The site on this WhiB family transcriptional regulator from Corynebacterium striatum posed a mixed chemical problem. Tryptophan, methionine and valine side chains lay among charged groups and glycine-containing loops, so a binder had to cover nonpolar surface without stranding the polar atoms beside it.

Target sequence: MSALFGKWEVPKWHDLALCAQPGQDARDWDATYLPGQARRDKETNCRAAAALCAGCPVMRDCAAEGLEMNAGGVTRAGIPLTHQKLTAGERLALQLMASGETDSFPACQAGGLCPGASNA

Starting design, a 90-residue helical minibinder: SAAENVRKYEKLSPHEQDHIRNMLRAIIRRLRRRGIKPDDASAALMERTAAELGTKHAEVGMSVLEKNGISIRDVFLHLDDRLIAEVDAD

Co-folded model of the target and the binder:
Amino acid sequence: MSALFGKWEVPKWHDLALCAQPGQDARDWDATYLPGQARRDKETNCRAAAALCAGCPVMRDCAAEGLEMNAGGVTRAGIPLTHQKLTAGERLALQLMASGETDSFPACQAGGLCPGASNA
Amino acid sequence: SAAENVRKYEKLSPHEQDHIRNMLRAIIRRLRRRGIKPDDASAALMERTAAELGTKHAEVGMSVLEKNGISIRDVFLHLDDRLIAEVDAD
Repeated sequence: MSALFGKWEVPKWHDLALCAQPGQDARDWDATYLPGQARRDKETNCRAAAALCAGCPVMRDCAAEGLEMNAGGVTRAGIPLTHQKLTAGERLALQLMASGETDSFPACQAGGLCPGASNA
Repeated sequence: SAAENVRKYEKLSPHEQDHIRNMLRAIIRRLRRRGIKPDDASAALMERTAAELGTKHAEVGMSVLEKNGISIRDVFLHLDDRLIAEVDAD
């Protein structure tokens, strides 16, 4: 049990994330996982993603990691990232969450991930 | 055992699983470029390939596997059809 690959560590904020707590099922955060269910419309999907992460104390760190990785496939900071490489809309939504400017659902709307009226 | 490693993987957080899946997809792409079938790759070959990638996903993904005593090959085999489909769709 030694560090064989240079200076890599699991980020400490991962342990504080709502999705990392006991009893959570990681498949619920899998943005591409729809086993045996009809696909939901975009608004419902965005509201469900926002609800999954509601109250997470590390949304800023989570969103920032998504931007750094430029990779989707999981719900991050309440944003359903359905593409392996982030789209421009997904990046905008994550940028808003990383800055703390908005809540998750308005960020989804701003990024065009679901329809809705602008709040700004 | 393989079943134990799968259970450990399934208990990881979505972020930890995400790093591992991204790393494994990159390993698959690298092995294929070398003409190596991913199903034929040993755990040691997968680990060397991960080290060669030098990416954040590979670094974090390997750290998670080591911290939890999880075999990279057992996780790959558990996910294999999904990972292959994801690489082919990209």

All structures and outcomes here were computed, and none was measured. Each variant was made from, and compared with, the best design up to that point, called the template.

## Variant 1: E66→S

E66→S left predicted binding essentially unchanged. The glutamate, in binder helix 4, had only grazed target F5, and serine made no lasting contact. Binder M62 also came away from F5, apparently at little cost. The starting design remained the template.

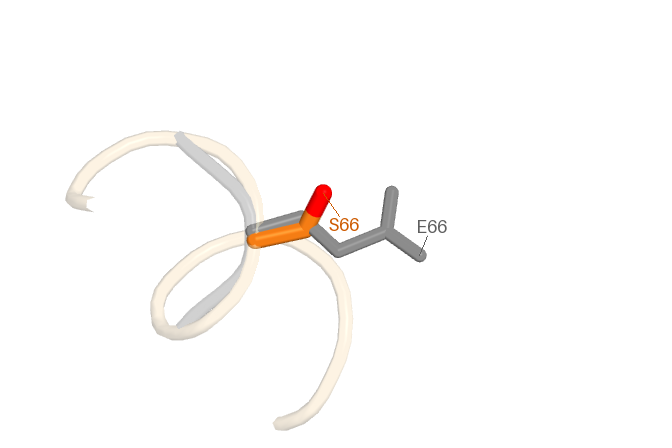
E66→S, with the old binder laid onto the new pose and the old side chain gray, the new one orange and no target residue (blue in other close-ups) near enough to draw. Here and below, any dashes link polar atoms that lie close in one sampled model; the discussion ignores those that don't recur across predictions.

## Variant 2: P14→L/E16→T/R25→Q

P14→L/E16→T/R25→Q, all in helix 2, underperformed badly in silico and was dropped. P14 had nestled against target C19, A26 and W29, whereas E16 and R25 had been peripheral. The variant could not be placed reliably on the target, so its contacts offered no explanation.

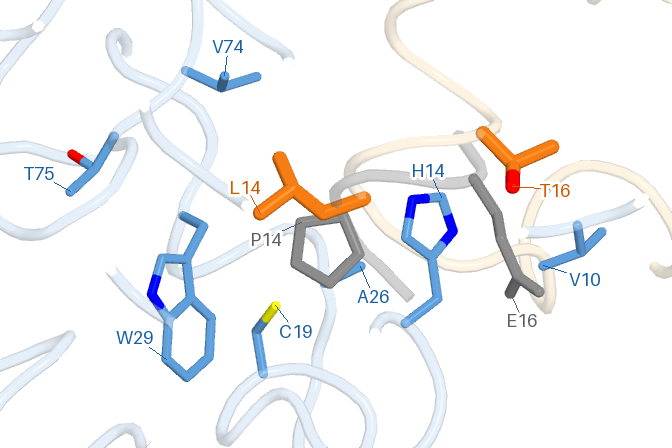
P14→L and E16→T among target V10, H14, C19, A26 and W29.

## Variant 3: V60→H

With V60→H, the binder was predicted to bind much more tightly. Valine in helix 4 had merely skimmed target W8 through P11. Histidine lay against target W8 and M69 and hydrogen-bonded to W8, while binder H57 and E59 gained hydrogen bonds to the backbones of M69 and W8, respectively. A larger ring with polar nitrogens probably filled the space better and seated the helix. This variant became the template.

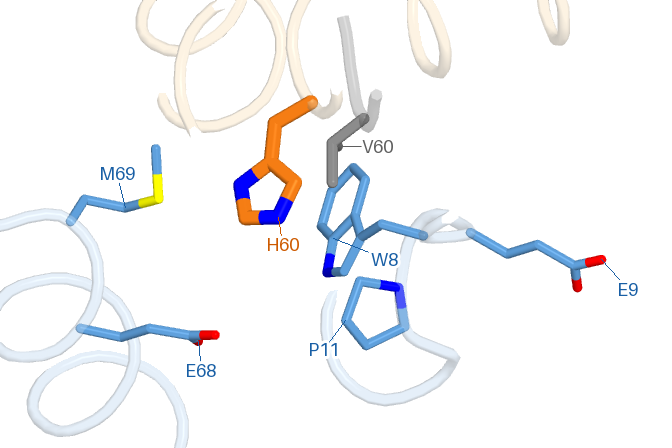
V60→H beside target W8, E68 and M69.

## Variant 4: H19→I/R25→K/E59→K

H19→I/R25→K/E59→K was predicted to bind far more weakly and was discarded. In helix 2, H19 had touched target W8, E65 and M69 and hydrogen-bonded to E65; isoleucine retained only M69. K25 preserved the hydrogen bond to target Q84. K59 still leaned on target W8 but no longer bonded to its backbone, and binder H57 lost its backbone bond too. These polar losses plausibly outweighed a new contact between binder A50 and target F5.

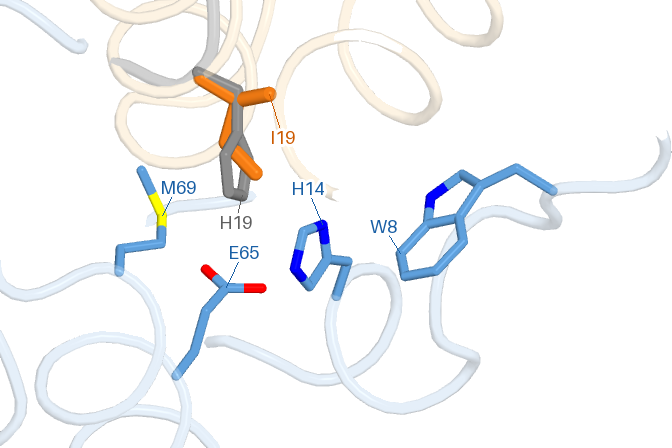
H19→I near target W8, H14, E65 and M69.

## Variant 5: E16→L/S63→V/E86→D

E16→L/S63→V/E86→D outperformed the template in silico and replaced it. Leucine settled against target H14, which glutamate had only brushed. V63 gave up serine's hydrogen bond to the target W8 backbone but stayed against that residue, joined by binder V64. Position 86, in helix 5, remained marginal. Binder H15 traded its hydrogen bond to target R76 for one to the T75 backbone and contact with V74, while H60 lost its bond to W8. Better nonpolar coverage may have paid for the lost bonds.

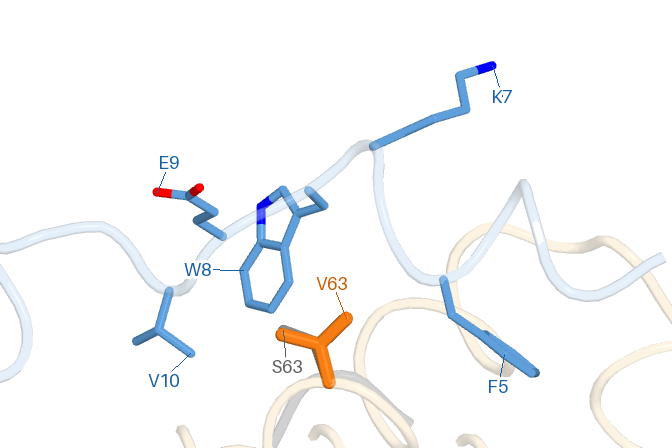
S63→V beside target F5, W8 and V10.

## Variant 6: D18→N/M46→K/D80→S

Tighter binding was predicted for D18→N/M46→K/D80→S, which became the template. Asparagine in helix 2 stayed against target V74 but exchanged aspartate's salt bridge with R76 for a hydrogen bond to the G72 backbone. Unlike a carboxylate, its amide can donate to a backbone carbonyl. Binder L16 also reached target V10. Positions 46 and 80 had no persistent target contact before or after, making N18 the likeliest contributor, though it was not tested alone.

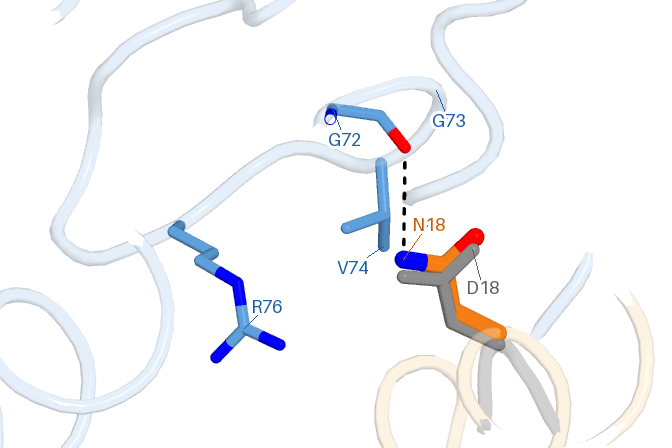
D18→N with target G72, G73, V74 and R76.

## Variant 7: S13→E/P14→S/E59→A

S13→E/P14→S/E59→A fell far below the template in silico and was not kept. S13, in the loop before helix 2, had rested on target A20, and P14 on C19, A26 and W29. E59 had lain along target F5 and W8, bonding to the G6 and W8 backbones. No dependable complex emerged, perhaps because separate anchors were disturbed at once.

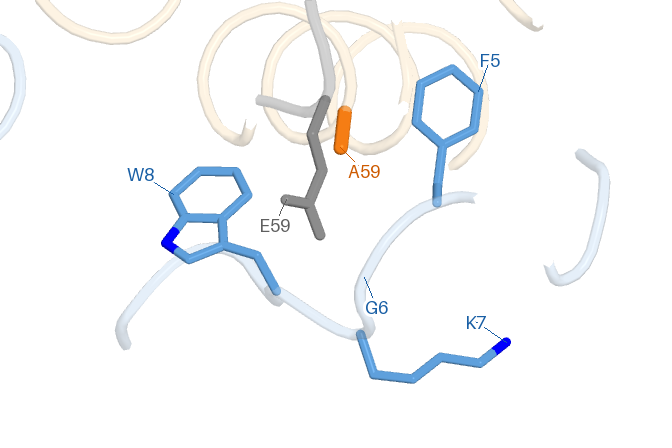
E59→A, laid onto the earlier design's pose, near target F5, G6, K7 and W8.

## Variant 8: M62→I/V64→T/E66→T

Predicted binding was much weaker for M62→I/V64→T/E66→T, so the template stood. Positions 62 and 66 lost touch with target M1. T64 only grazed target W8, where valine had sat snugly, suggesting that a hydroxyl was a poor substitute for a methyl there. In helix 2, H15 lost target C62 and T75, and L16 lost H14. New polar links from binder H15 to target R76 and from R21 to D30 evidently did not compensate.

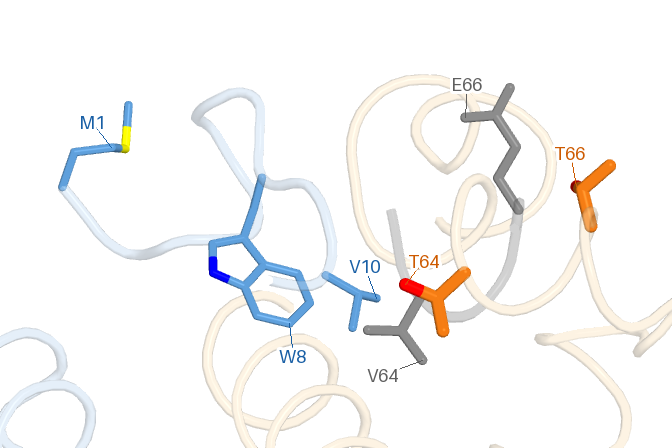
V64→T and E66→T with target M1, W8 and V10.

## Variant 9: R25→L/H60→Y/E66→S

R25→L/H60→Y/E66→S underperformed in silico and was set aside. Tyrosine kept histidine's contacts with target W8 and M69 and added a hydrogen bond to E68. Leucine could not maintain the arginine's hydrogen bond to target Q84, although binder R29 and D86 picked up that residue, and S66 left target M1. With gains and losses so mixed, the contacts did not identify a cause.

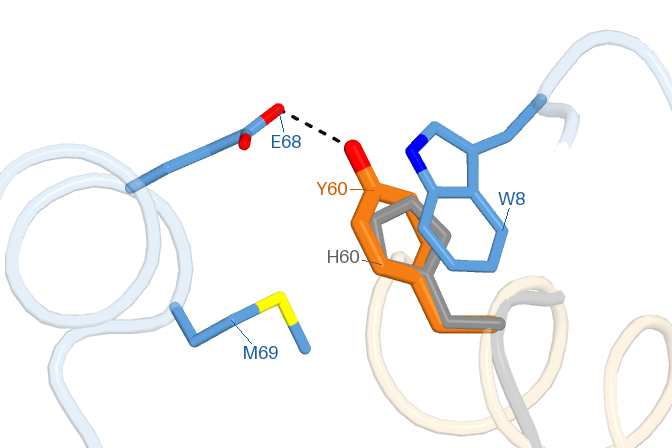
H60→Y with target W8, E68 and M69.

## Variant 10: A50→I/E59→W/K67→A

For A50→I/E59→W/K67→A, the prediction was far weaker binding, and it was not adopted. Position 50, in helix 3, stayed clear of the target. Despite its size, W59 replaced none of the glutamate's contacts with target F5, G6 and W8, and A67 lost the lysine's contact with target V10. Helix 4 seemed to have loosened its hold on the target's N-terminal loop.

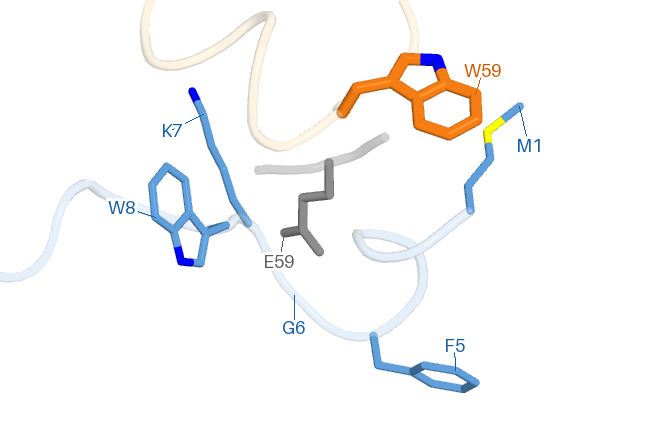
E59→W near target M1, F5, G6 and W8.

## Variant 11: R21→I/E66→G/D86→L

R21→I/E66→G/D86→L underperformed by a wide margin in silico and went no further. I21 lost a faint contact with target G73, G66 lost M1, and L86 remained at the fringe of Q84. Binder H15 shifted from target V74 and T75 toward W13, and H57 lost its bond to the M69 backbone. The harm may have been indirect, since glycine tends to destabilize helices.

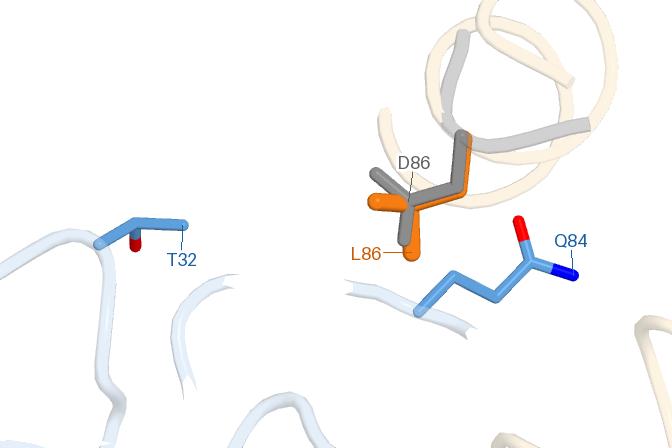
D86→L near target T32 and Q84.

## Variant 12: R25→Q/E59→S/E66→N

The variant R25→Q/E59→S/E66→N was predicted to bind more weakly and was left behind. Q25 lost the hydrogen bond to target Q84, S59 made no consistent contact with the F5–W8 segment, and N66 let go of M1. Each replacement was polar but shorter, which suggested that reach mattered.

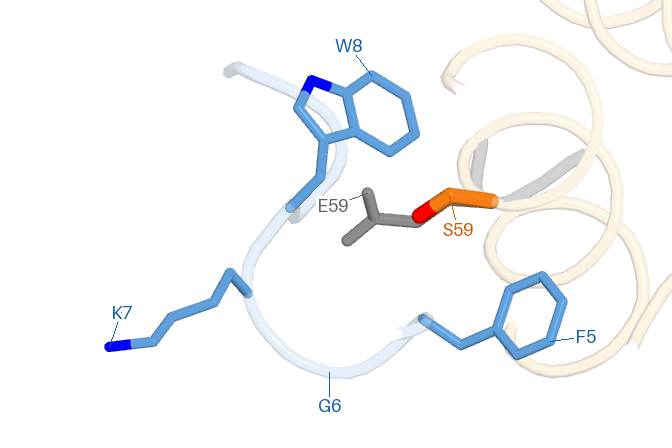
E59→S beside target F5, G6, K7 and W8.

## Variant 13: N22→Q/V64→L/E66→L

N22→Q/V64→L/E66→L trailed the template in silico and was rejected. In helix 2, Q22 reached further than asparagine, touching target A71 and hydrogen-bonding to Q84 and the G72 backbone. L64 stayed on target W8, and binder E47 gained target L4 and F5. However, L66 exchanged target M1 for a glancing contact with S2, and binder K67 lost V10. The contacts did not readily explain the decline.

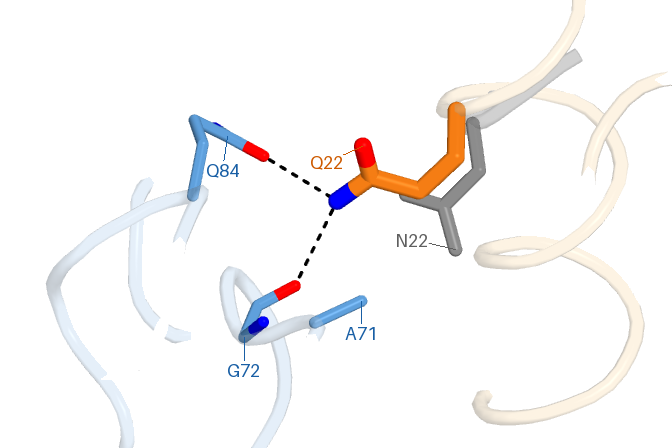
N22→Q with target A71, G72 and Q84.

## Variant 14: P14→I/H60→F/R82→Y

Much weaker binding was predicted for P14→I/H60→F/R82→Y, and the template was retained. I14 kept proline's partners and added target V74, but neighboring H15 lost V74 and its bond to the T75 backbone, possibly through crowding. F60 covered target W8, E68 and M69. In helix 5, Y82 lost arginine's salt bridge to target D30 and hydrogen bond to T32, though binder R21 took up D30.

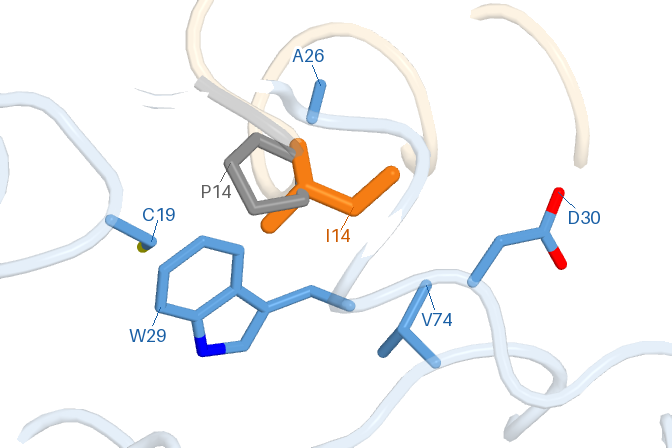
P14→I among target C19, A26, W29 and V74.

## Variant 15: P14→L/N18→L/K56→Y

P14→L/N18→L/K56→Y underperformed in silico and was not carried forward. L14 added target V74 to proline's contacts, while L18 gained M69 but forfeited the bond to the G72 backbone. Y56, in helix 4, lost lysine's contact with target M69 and salt bridge to E68. The binder shifted, moving H15 off target V74, T75 and R76 and onto W13 and H14. The polar links that were removed may have helped set its position.

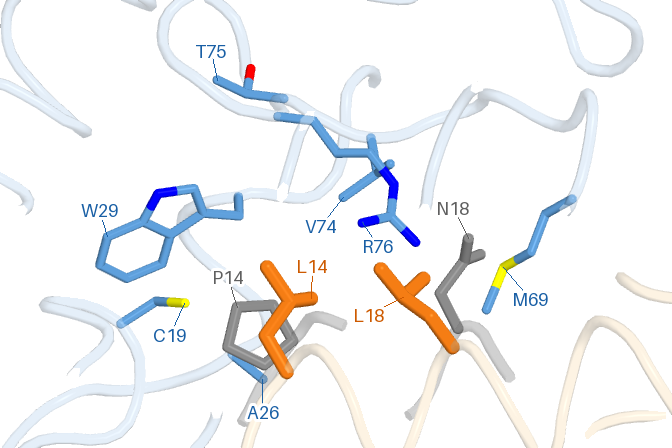
P14→L and N18→L with target W29, M69, V74 and R76.

## Variant 16: H57→P/E66→Q/D86→E

With H57→P/E66→Q/D86→E, predicted binding weakened, and the template stayed. Histidine had rested on target M69 and hydrogen-bonded to its backbone; proline has no donor and only brushed it, a plausible cost. Q66 lost target M1, binder K67 lost V10, and E86 merely skirted T32 and Q84. Binder R21 gained a salt bridge to target D30.

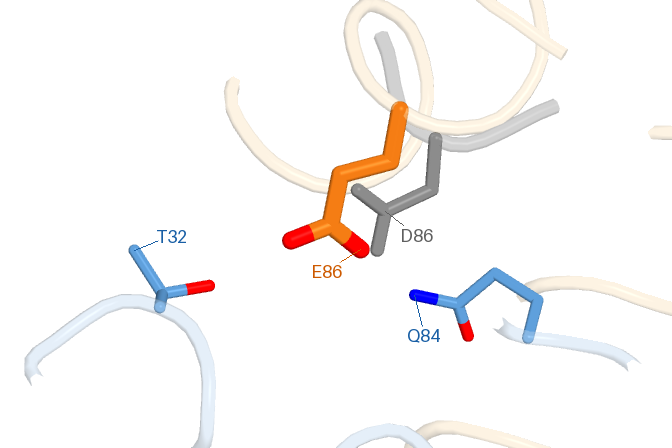
D86→E near target T32 and Q84.

## Variant 17: E59→Y/H60→F/R82→Y

E59→Y/H60→F/R82→Y did far worse in silico and was abandoned. Y59 touched target W8 but lost F5 and the backbone hydrogen bonds. F60 matched histidine's contacts, and Y82 hydrogen-bonded to target D30 and T32 without arginine's charge. Binder H57 lost its backbone bond and R25 its bond to target Q84, while R21 and R29 gained polar links. Aromatic surface apparently could not replace the original polar network.

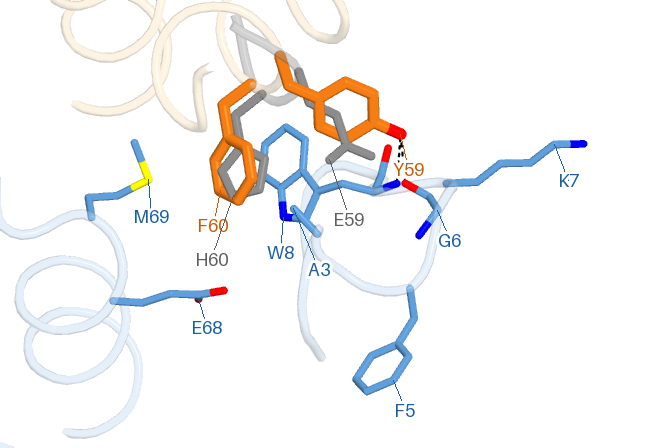
E59→Y and H60→F with target F5, W8, E68 and M69.

## Variant 18: Q17→G/R25→N/E59→D

Q17→G/R25→N/E59→D was predicted to bind much more weakly and was passed over. G17 lost a light contact with target A26 and may have destabilized helix 2. N25 no longer bonded to target Q84, nor binder H57 to the M69 backbone. D59 kept the negative charge yet only grazed target F5, suggesting that glutamate's extra methylene was needed to reach the loop backbone.

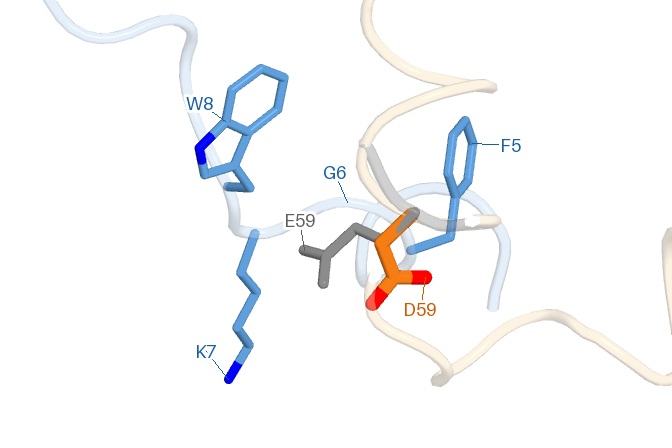
E59→D near target F5, G6, K7 and W8.

## Variant 19: L16→F/Q17→Y/K56→H

L16→F/Q17→Y/K56→H underperformed severely in silico and was not retained. L16 had fitted against target V10 and H14, Q17 had lain near A26, and K56 had paired with E68. The variant's placement was too uncertain to assign new contacts. Added bulk on helix 2 and loss of the salt bridge were both possible causes.

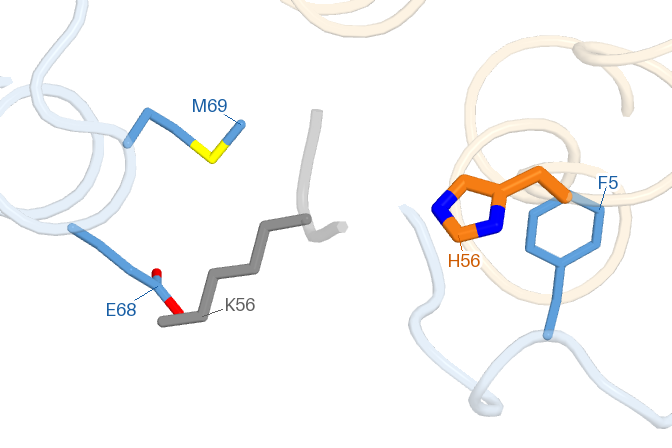
K56→H, laid onto the earlier design's pose, near target F5, E68 and M69.

## The resulting design

The best design was variant 6, carrying E16→L/D18→N/M46→K/V60→H/S63→V/D80→S/E86→D. It was predicted to bind far more tightly than the starting design, with a confidently modelled interface.

Final sequence: SAAENVRKYEKLSPHLQNHIRNMLRAIIRRLRRRGIKPDDASAALKERTAAELGTKHAEHGMVVLEKNGISIRDVFLHLSDRLIADVDAD

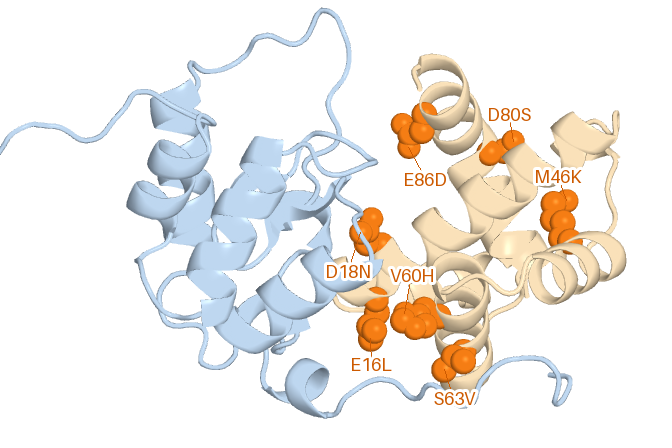
The final complex, with the target pale blue, the binder pale orange and the side chains that differ from the start as orange spheres.

## What the predictions favored

On helix 4, the predictions favored histidine at 60 against target W8 and M69, the only gain traced to a single mutation, with valines at 63 and 64 also covering W8. Around them, K56 paired with target E68, H57 bonded to the M69 backbone, and E59 reached the G6 and W8 backbones. Every variant that replaced E59 underperformed, though each carried other mutations.

On helix 2, they favored a compact proline at 14 against target W29, leucine at 16 against V10 and H14, and side chains able to hydrogen-bond: H15 to the T75 backbone, N18 to the G72 backbone, H19 to E65 and R25 to Q84. On helix 5, R82 supplied a positive charge for target D30.

The changes to avoid, mostly inferred from combined mutations, were shortening the long polar side chains that reached the target, swapping polar anchors for hydrophobic or aromatic bulk, and putting glycine in the helices. The modelled site favored close nonpolar coverage with the surrounding hydrogen bonds to the target's backbone kept intact.